The target is a bacterial copper chaperone, a small protein that ferries copper ions inside the cell. The binding site spans two helical stretches and the loops beside them, mixing charged side chains with a nonpolar patch. The binder is a 126-residue nanobody, whose three variable loops are CDR1, CDR2 and CDR3.

Target sequence: MSRITLKIGGMSCEHCVQRVTRALSALPGVKEVRVDLATGTASLEKPEELSREEIIRAVEEAGYRVEE

Starting nanobody: QVQLVESGGGLVQAGDSLRLSCAASGRTDDTAYYAWFRQAPGKEREFVAAITAIFGRTYYADSVRGRFTISKDNAKNTVNLRMNSLKSEDTAIYYCAAFVFDDSNEDNPGAKKSYWGQGTQVTVSS

Here is the predicted structure of the unmutated complex.
Amino acid sequence: MSRITLKIGGMSCEHCVQRVTRALSALPGVKEVRVDLATGTASLEKPEELSREEIIRAVEEAGYRVEE
Amino acid sequence: QVQLVESGGGLVQAGDSLRLSCAASGRTDDTAYYAWFRQAPGKEREFVAAITAIFGRTYYADSVRGRFTISKDNAKNTVNLRMNSLKSEDTAIYYCAAFVFDDSNEDNPGAKKSYWGQGTQVTVSS
Repeated sequence: MSRITLKIGGMSCEHCVQRVTRALSALPGVKEVRVDLATGTASLEKPEELSREEIIRAVEEAGYRVEE
Repeated sequence: QVQLVESGGGLVQAGDSLRLSCAASGRTDDTAYYAWFRQAPGKEREFVAAITAIFGRTYYADSVRGRFTISKDNAKNTVNLRMNSLKSEDTAIYYCAAFVFDDSNEDNPGAKKSYWGQGTQVTVSS
């Protein structure tokens, strides 16, 4: 397990926080998802076999963007 | 709230193929993903494969990649594991699992509950 933090574009309300949280939490083995609306960030613990690209894809499928 | 019933296990020879099936019933609409795990005698349960419920993306343990295929049949509401090129080290009890979002946890909207089948034995002889 390792921790990753992402900058998320397009989050403007509490409903957005819930959608990003569920999108990330739907990835196998992901735990401890924390989304901060004020900073526009999400952090999570992930298994080693789950790539950053797969995480980015899940965020984009939910309708948001990962900013790097 | 979700019930899972595995089938298709058995005794096979090394190099053979086998197909496991997992019938899901109950309230499955809030499922995040389905997975197969396995547990050999004296070992801890280990991840085998997963498939996400909405987009059908698949994930595999390194030990089975290229040999095993997880799929979902939405018409039958089943999750399947096709196992090719079986080896003696694949001998284990195989468990189907569903990881379902837990609406009752207001403080953690990403929280999940896990539901497990009873398991099906796969034995691979040389």

Residues are numbered sequentially along each chain, without an antibody numbering scheme. Every structure and outcome here is a prediction, and none rests on binding measurements. Each variant makes several swaps in the current lead, the best design so far, and is compared with it.

## Variant 1: Y33W and K112Y

With Y33W in CDR1 and K112Y in CDR3, the modelled interface deteriorates sharply, and no reliable pose emerges. In the starting design, Y33 rests against the target's L27 and P28 and hydrogen-bonds to its G29 backbone, while K112 bonds to the target's S25 backbone. The new rings may be unable to reach those backbone atoms.

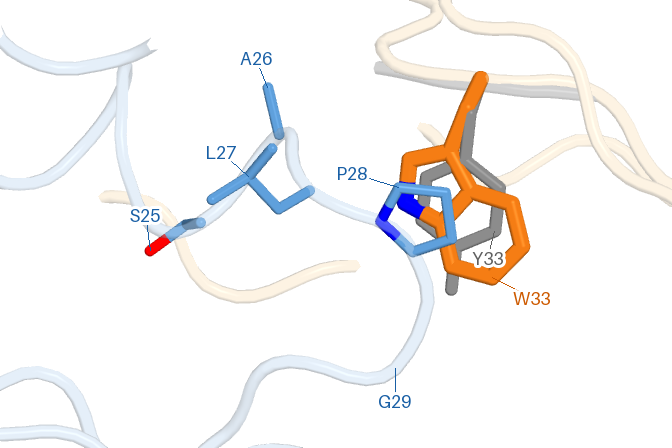
Y33W overlaid on the earlier pose near target S25 to G29, with the old side chain gray, the new one orange and target residues blue. Dashes in these pictures mark polar contacts in a single prediction; the discussion ignores those that don't recur across predictions.

## Variant 2: R57G and Y59R

Two CDR2 swaps, R57G and Y59R, make the modelled interface deteriorate badly, leaving its placement uncertain. The binder's R57 forms a salt bridge with target E61, despite lying near the target's own R57. Y59 covers target P28, L50 and E54. Glycine removes a side chain, and arginine brings charge to a largely nonpolar patch.

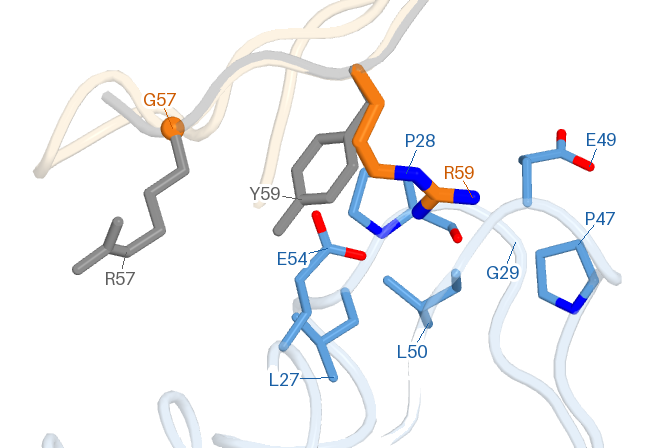
Y59R and R57G overlaid on the earlier pose, near target P28, L50 and E54.

## Variant 3: D30N and Y33R

The modelled interface improves with D30N and Y33R, both in CDR1, and this becomes the current lead. N30 gives up aspartate's salt bridge and only grazes target R22. R33 keeps the contact with target P28 and trades the G29 bond for bonds to the S25 and A26 backbone. Arginine plausibly suits the exposed carbonyls at this helix end, though the swaps are not tested separately.

In CDR3, P109 gains contact with target Q18 and a backbone hydrogen bond to R22, while F101 loses touch with target S25.

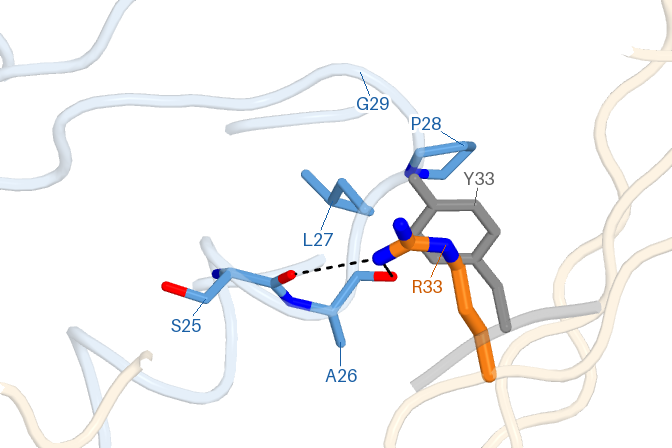
Y33R beside target S25, A26 and P28.

## Variant 4: F101Q and P109L

Pairing F101Q with P109L in CDR3 causes a steep deterioration, with no dependable model of the complex. In the lead, F101 leans on target R22 and A26, and P109 on Q18 and T21. Losing both a broad nonpolar face and proline's rigidity may unsettle the loop.

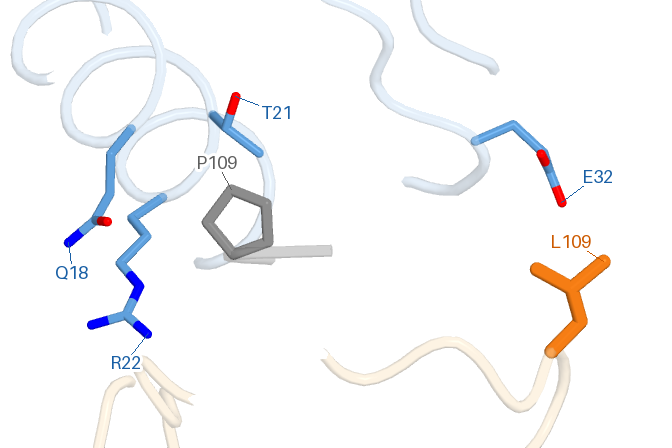
P109L overlaid on the earlier pose, near target Q18, T21 and R22.

## Variant 5: Y59I and G110R

Y59I in CDR2 and G110R in CDR3 produce a large deterioration and no convincing pose. The lead's Y59 spreads over target L27, P28, L50 and E54, which a shorter, branched isoleucine may cover poorly. G110 just brushes target T21 and S25, where arginine adds considerable bulk.

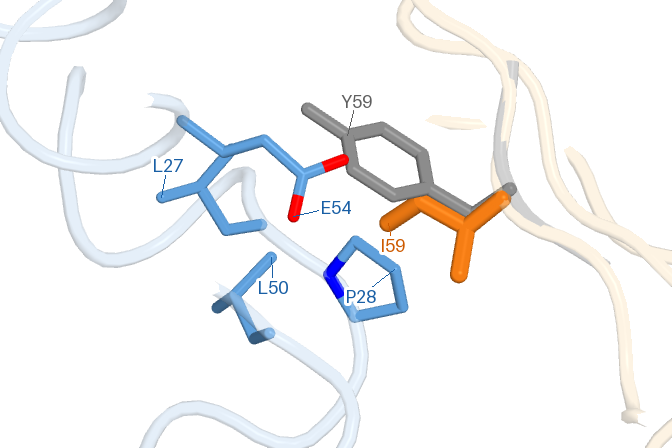
Y59I overlaid on the earlier pose, against target L27, P28, L50 and E54.

## Variant 6: N30W, F55R, F101Q and D102Q

Across all three loops, N30W, F55R, F101Q and D102Q make the modelled interface deteriorate heavily, and the pose is unresolved. N30 and D102 have only glancing contact with target R22 in the lead. More may be lost with the two rings, F55 against target E61 and F101 against R22 and A26.

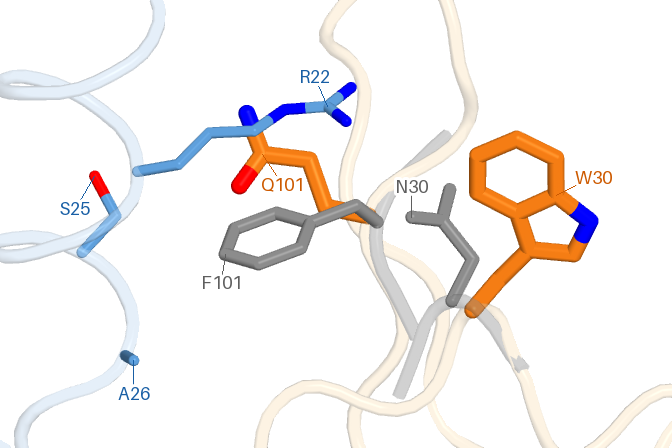
F101Q and N30W overlaid on the earlier pose, near target R22, S25 and A26.

## Variant 7: Y59F and S114E

Y59F in CDR2 and S114E in CDR3 improve the modelled interface, and both carry forward. F59 touches the same target residues as tyrosine: L27, P28, L50 and E54. Position 114 makes no lasting contact before or after. Shedding a hydroxyl may suit the nonpolar patch, but the contacts do not explain the gain.

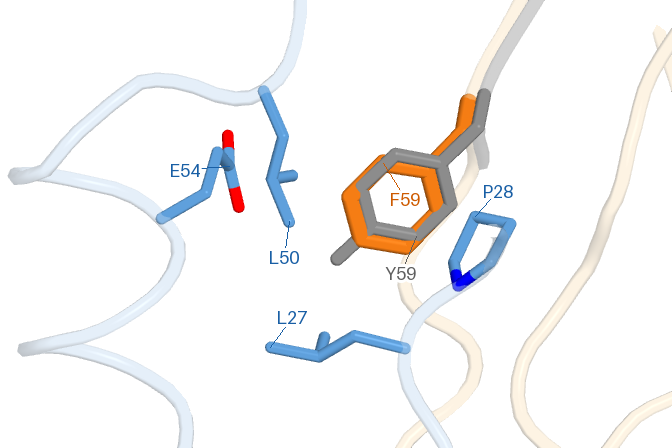
Y59F against target L27, P28, L50 and E54.

## Variant 8: F55N and R57E

A severe deterioration follows F55N and R57E in CDR2, with no trustworthy pose. Both original residues lie against target E61. Asparagine offers less surface than the ring, and glutamate replaces a salt bridge with possible repulsion beside target E54 and E61.

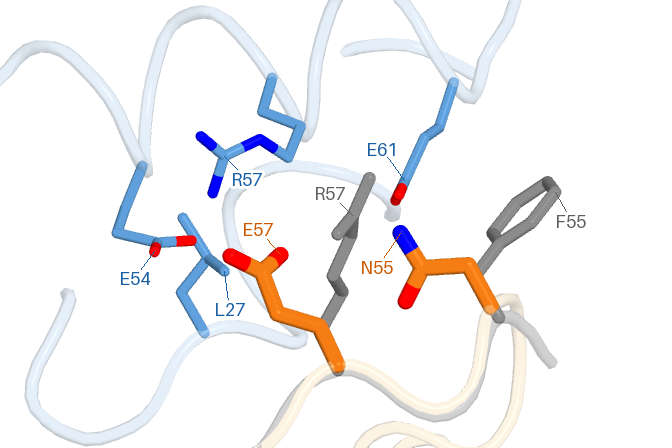
R57E and F55N overlaid on the earlier pose, near target E54, R57 and E61.

## Variant 9: N30D and P109Y

When N30D in CDR1 joins P109Y in CDR3, the modelled interface deteriorates. D30 restores the salt bridge to target R22. Y109 keeps contact with target Q18 and T21 and extends to E14 and V17, but loses the backbone bond to R22. Touching more residues does not guarantee a better design.

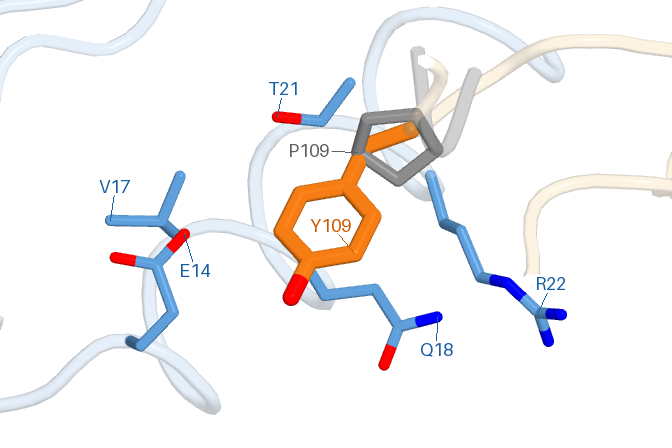
P109Y beside target E14, V17, Q18, T21 and R22.

## Variant 10: R57S and F101Y

The modelled interface deteriorates greatly with R57S in CDR2 and F101Y in CDR3. S57 hydrogen-bonds to target E61, but the salt bridge and the packing against target R57 disappear. Y101 stays on target R22 and bonds to its backbone, while leaving A26. The new bonds may not repay the lost packing.

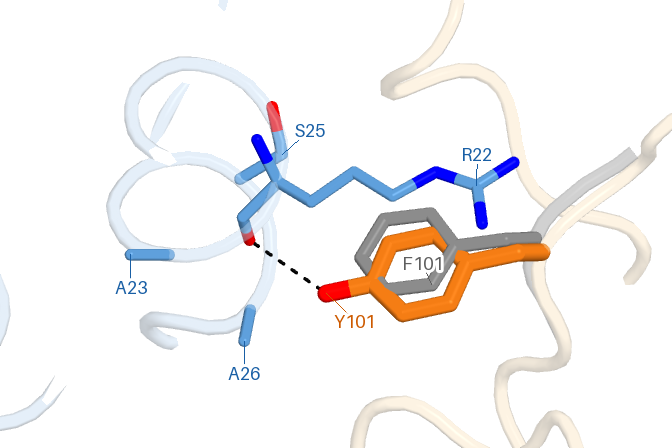
F101Y near target R22, S25 and A26.

## Variant 11: F59Y and G110P

Combining F59Y in CDR2 with G110P in CDR3 brings a major deterioration and an uncertain pose. Tyrosine already sits on the target's P28 patch in earlier leads, so proline is the likelier cause. It would restrict the flexible glycine backbone that passes target T21 and S25.

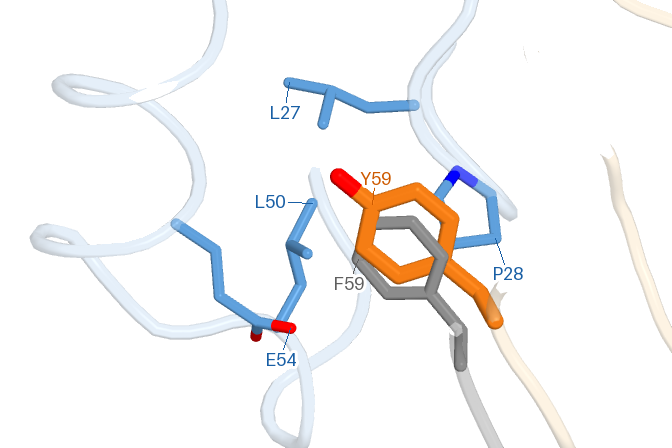
F59Y beside target L27, P28, L50 and E54.

## Variant 12: F55G, F101L, D103E and G110S

With F55G in CDR2 and F101L, D103E and G110S in CDR3, the modelled interface deteriorates drastically, without a settled pose. The rings against target E61 and R22 both go. The lead's D103 forms a salt bridge with target R22, whose geometry a longer glutamate could disturb, and serine adds a side chain near target T21. No single cause stands out.

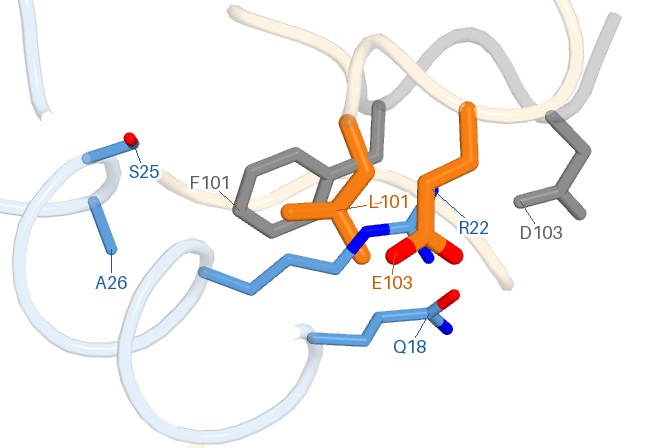
F101L and D103E overlaid on the earlier pose, near target Q18, R22 and A26.

## Variant 13: R33H and R57P

R33H in CDR1 and R57P in CDR2 lead to a deep deterioration, and the complex cannot be placed reliably. Histidine probably lacks arginine's reach to the target's S25 and A26 backbone. Proline cannot pair with target E61 and may distort CDR2.

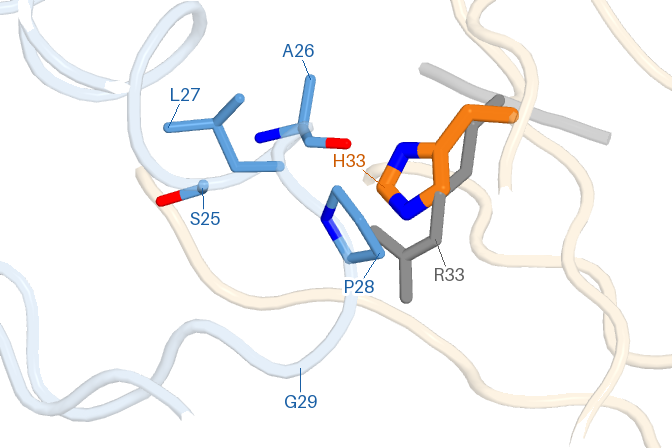
R33H beside target S25, A26 and P28.

## Variant 14: F59R and P109W

Under F59R in CDR2 and P109W in CDR3, the modelled interface deteriorates sharply and has no credible pose. Charge again replaces the ring over target L27, P28 and L50, while tryptophan may be too bulky for proline's place against target Q18 and T21.

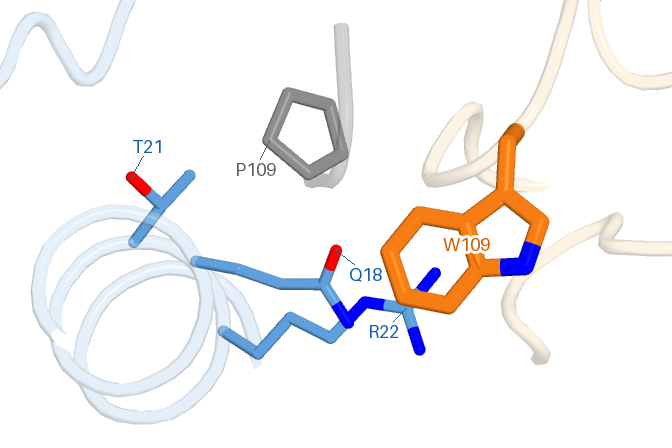
P109W overlaid on the earlier pose, near target Q18, T21 and R22.

## Variant 15: A32V, R33K, F59M and D103Y

The swaps A32V, R33K, F59M and D103Y, spanning all three loops, cause a large deterioration with no firm pose. Valine may crowd target A26, and lysine has fewer hydrogen-bond donors than arginine for the target backbone. Methionine lacks a flat face for target P28, and tyrosine cannot keep the salt bridge to target R22.

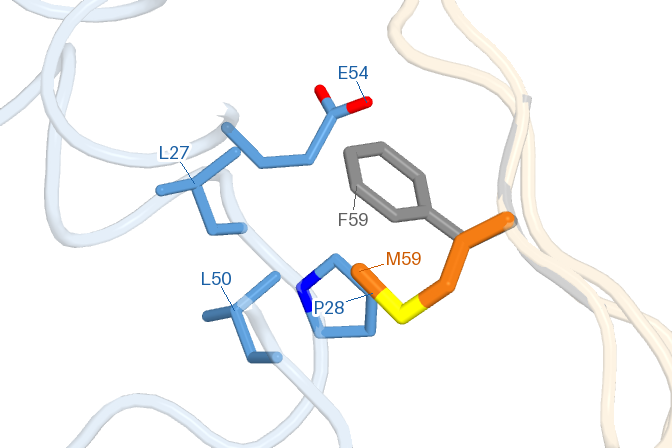
F59M overlaid on the earlier pose, against target L27, P28, L50 and E54.

## Variant 16: G110V and K112L

G110V and K112L in CDR3 make the modelled interface deteriorate substantially. V110 presses against target T21 and R22, while L112 loses lysine's bond to the target's S25 backbone. The binder's P109 leaves target Q18 and T21, and F101 shifts from A26 to S25, suggesting a displaced loop.

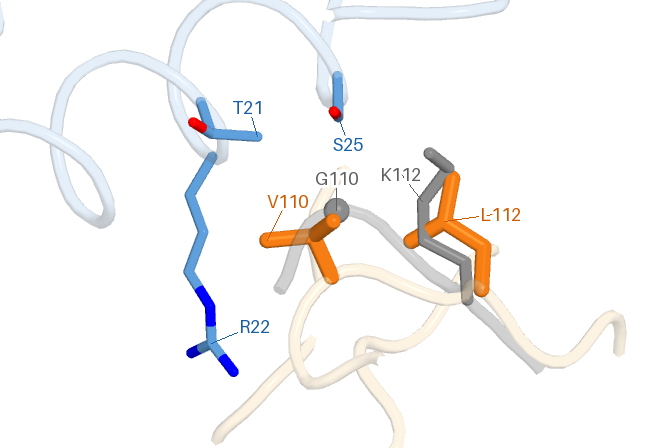
G110V and K112L near target T21, R22 and S25.

## Variant 17: A50S, F55D, F59Y and F101P

A steep deterioration, with no clear pose, accompanies A50S, F55D and F59Y in CDR2 and F101P in CDR3. Positions 50 and 59 each gain a hydroxyl beside target P28. Aspartate puts negative charge near target E61, and proline removes the ring from target R22. Any of these could contribute.

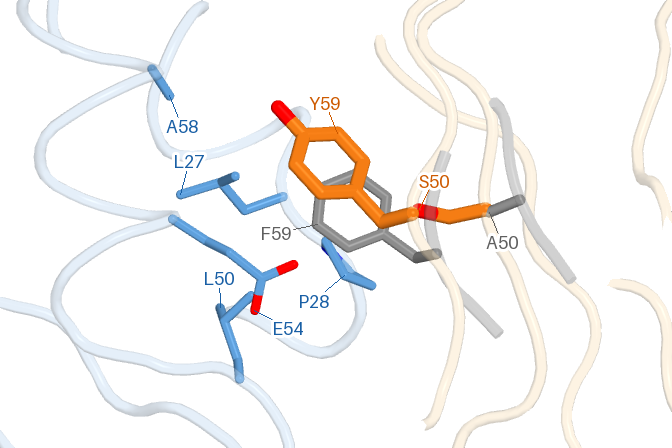
F59Y and A50S near target L27, P28, L50 and E54.

## Variant 18: F55Y and G110R

The modelled interface deteriorates badly with F55Y in CDR2 and G110R in CDR3. Y55 stays against target E61 and adds a bond to its backbone, and N30 gains one to target R22. R110 contacts target T21 and bonds to the V33 backbone, but approaches the like-charged R34. As with V110, P109 leaves target Q18 and T21 and F101 moves from A26 to S25, which points to crowding at position 110.

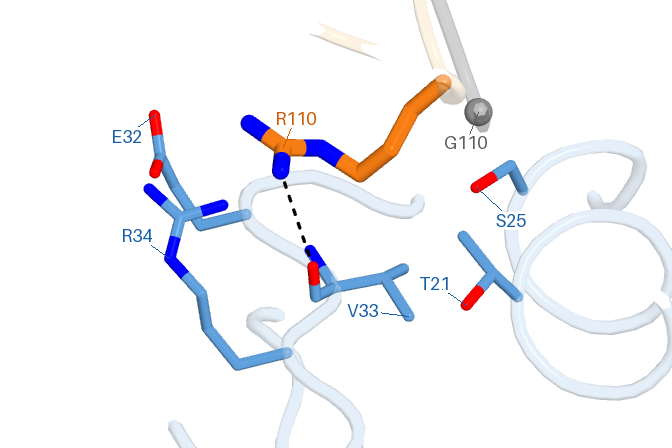
G110R near target T21, V33 and R34.

## Variant 19: I54A, F55Y, R57Q and E106P

With I54A, F55Y and R57Q in CDR2 and E106P in CDR3, the modelled interface improves, giving a new lead. Y55 covers target A62 as well as E61. Q57 gives up the salt bridge to E61, but still lies against target R57, now without charge repulsion, and bonds to the target's E54 backbone. The binder's positions 54 and 106 make no steady contact before or after.

Elsewhere, N30 gains a bond to target R22, R33 trades its target S25 backbone bond for one to L27, and T52 meets target A26. The binder's A50 and F101 lose contact with target P28 and A26, respectively. Relieved repulsion is a plausible benefit, but no swap is isolated.

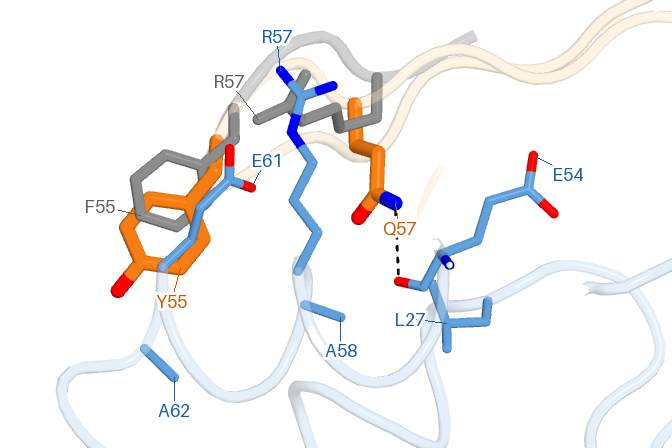
R57Q and F55Y beside target E54, R57, E61 and A62.

## What this target wants

Variant 19 is the best design overall, carrying D30N, Y33R, I54A, F55Y, R57Q, Y59F, E106P and S114E. Its modelled interface is confidently placed and improves greatly on the start.

Final nanobody: QVQLVESGGGLVQAGDSLRLSCAASGRTDNTARYAWFRQAPGKEREFVAAITAAYGQTFYADSVRGRFTISKDNAKNTVNLRMNSLKSEDTAIYYCAAFVFDDSNPDNPGAKKEYWGQGTQVTVSS

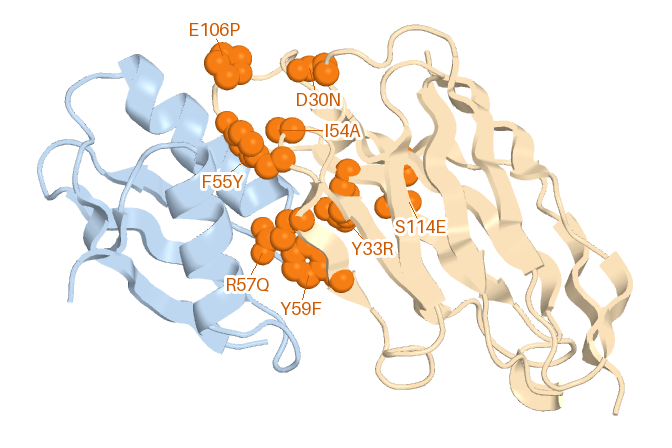
The final complex, with the target pale blue, the binder pale orange and side chains that differ from the start as orange spheres.

The predictions favor aromatic rings at three binder positions: F59 over target L27, P28 and L50, Y55 against target E61 and A62, and F101 on target R22. They also favor long hydrogen-bond donors, R33 and K112, reaching the target backbone from S25 to L27. N30 and D103 supply polar partners for target R22, small A32 fits against target A26, and neutral Q57 suits the spot beside the target's arginine.

Designs fare worse when they remove those rings, put acids at binder positions 55 or 57, or replace P109 or G110, where bulk appears to dislodge CDR3. Because swaps always come in groups, these preferences remain inferences about predicted binding.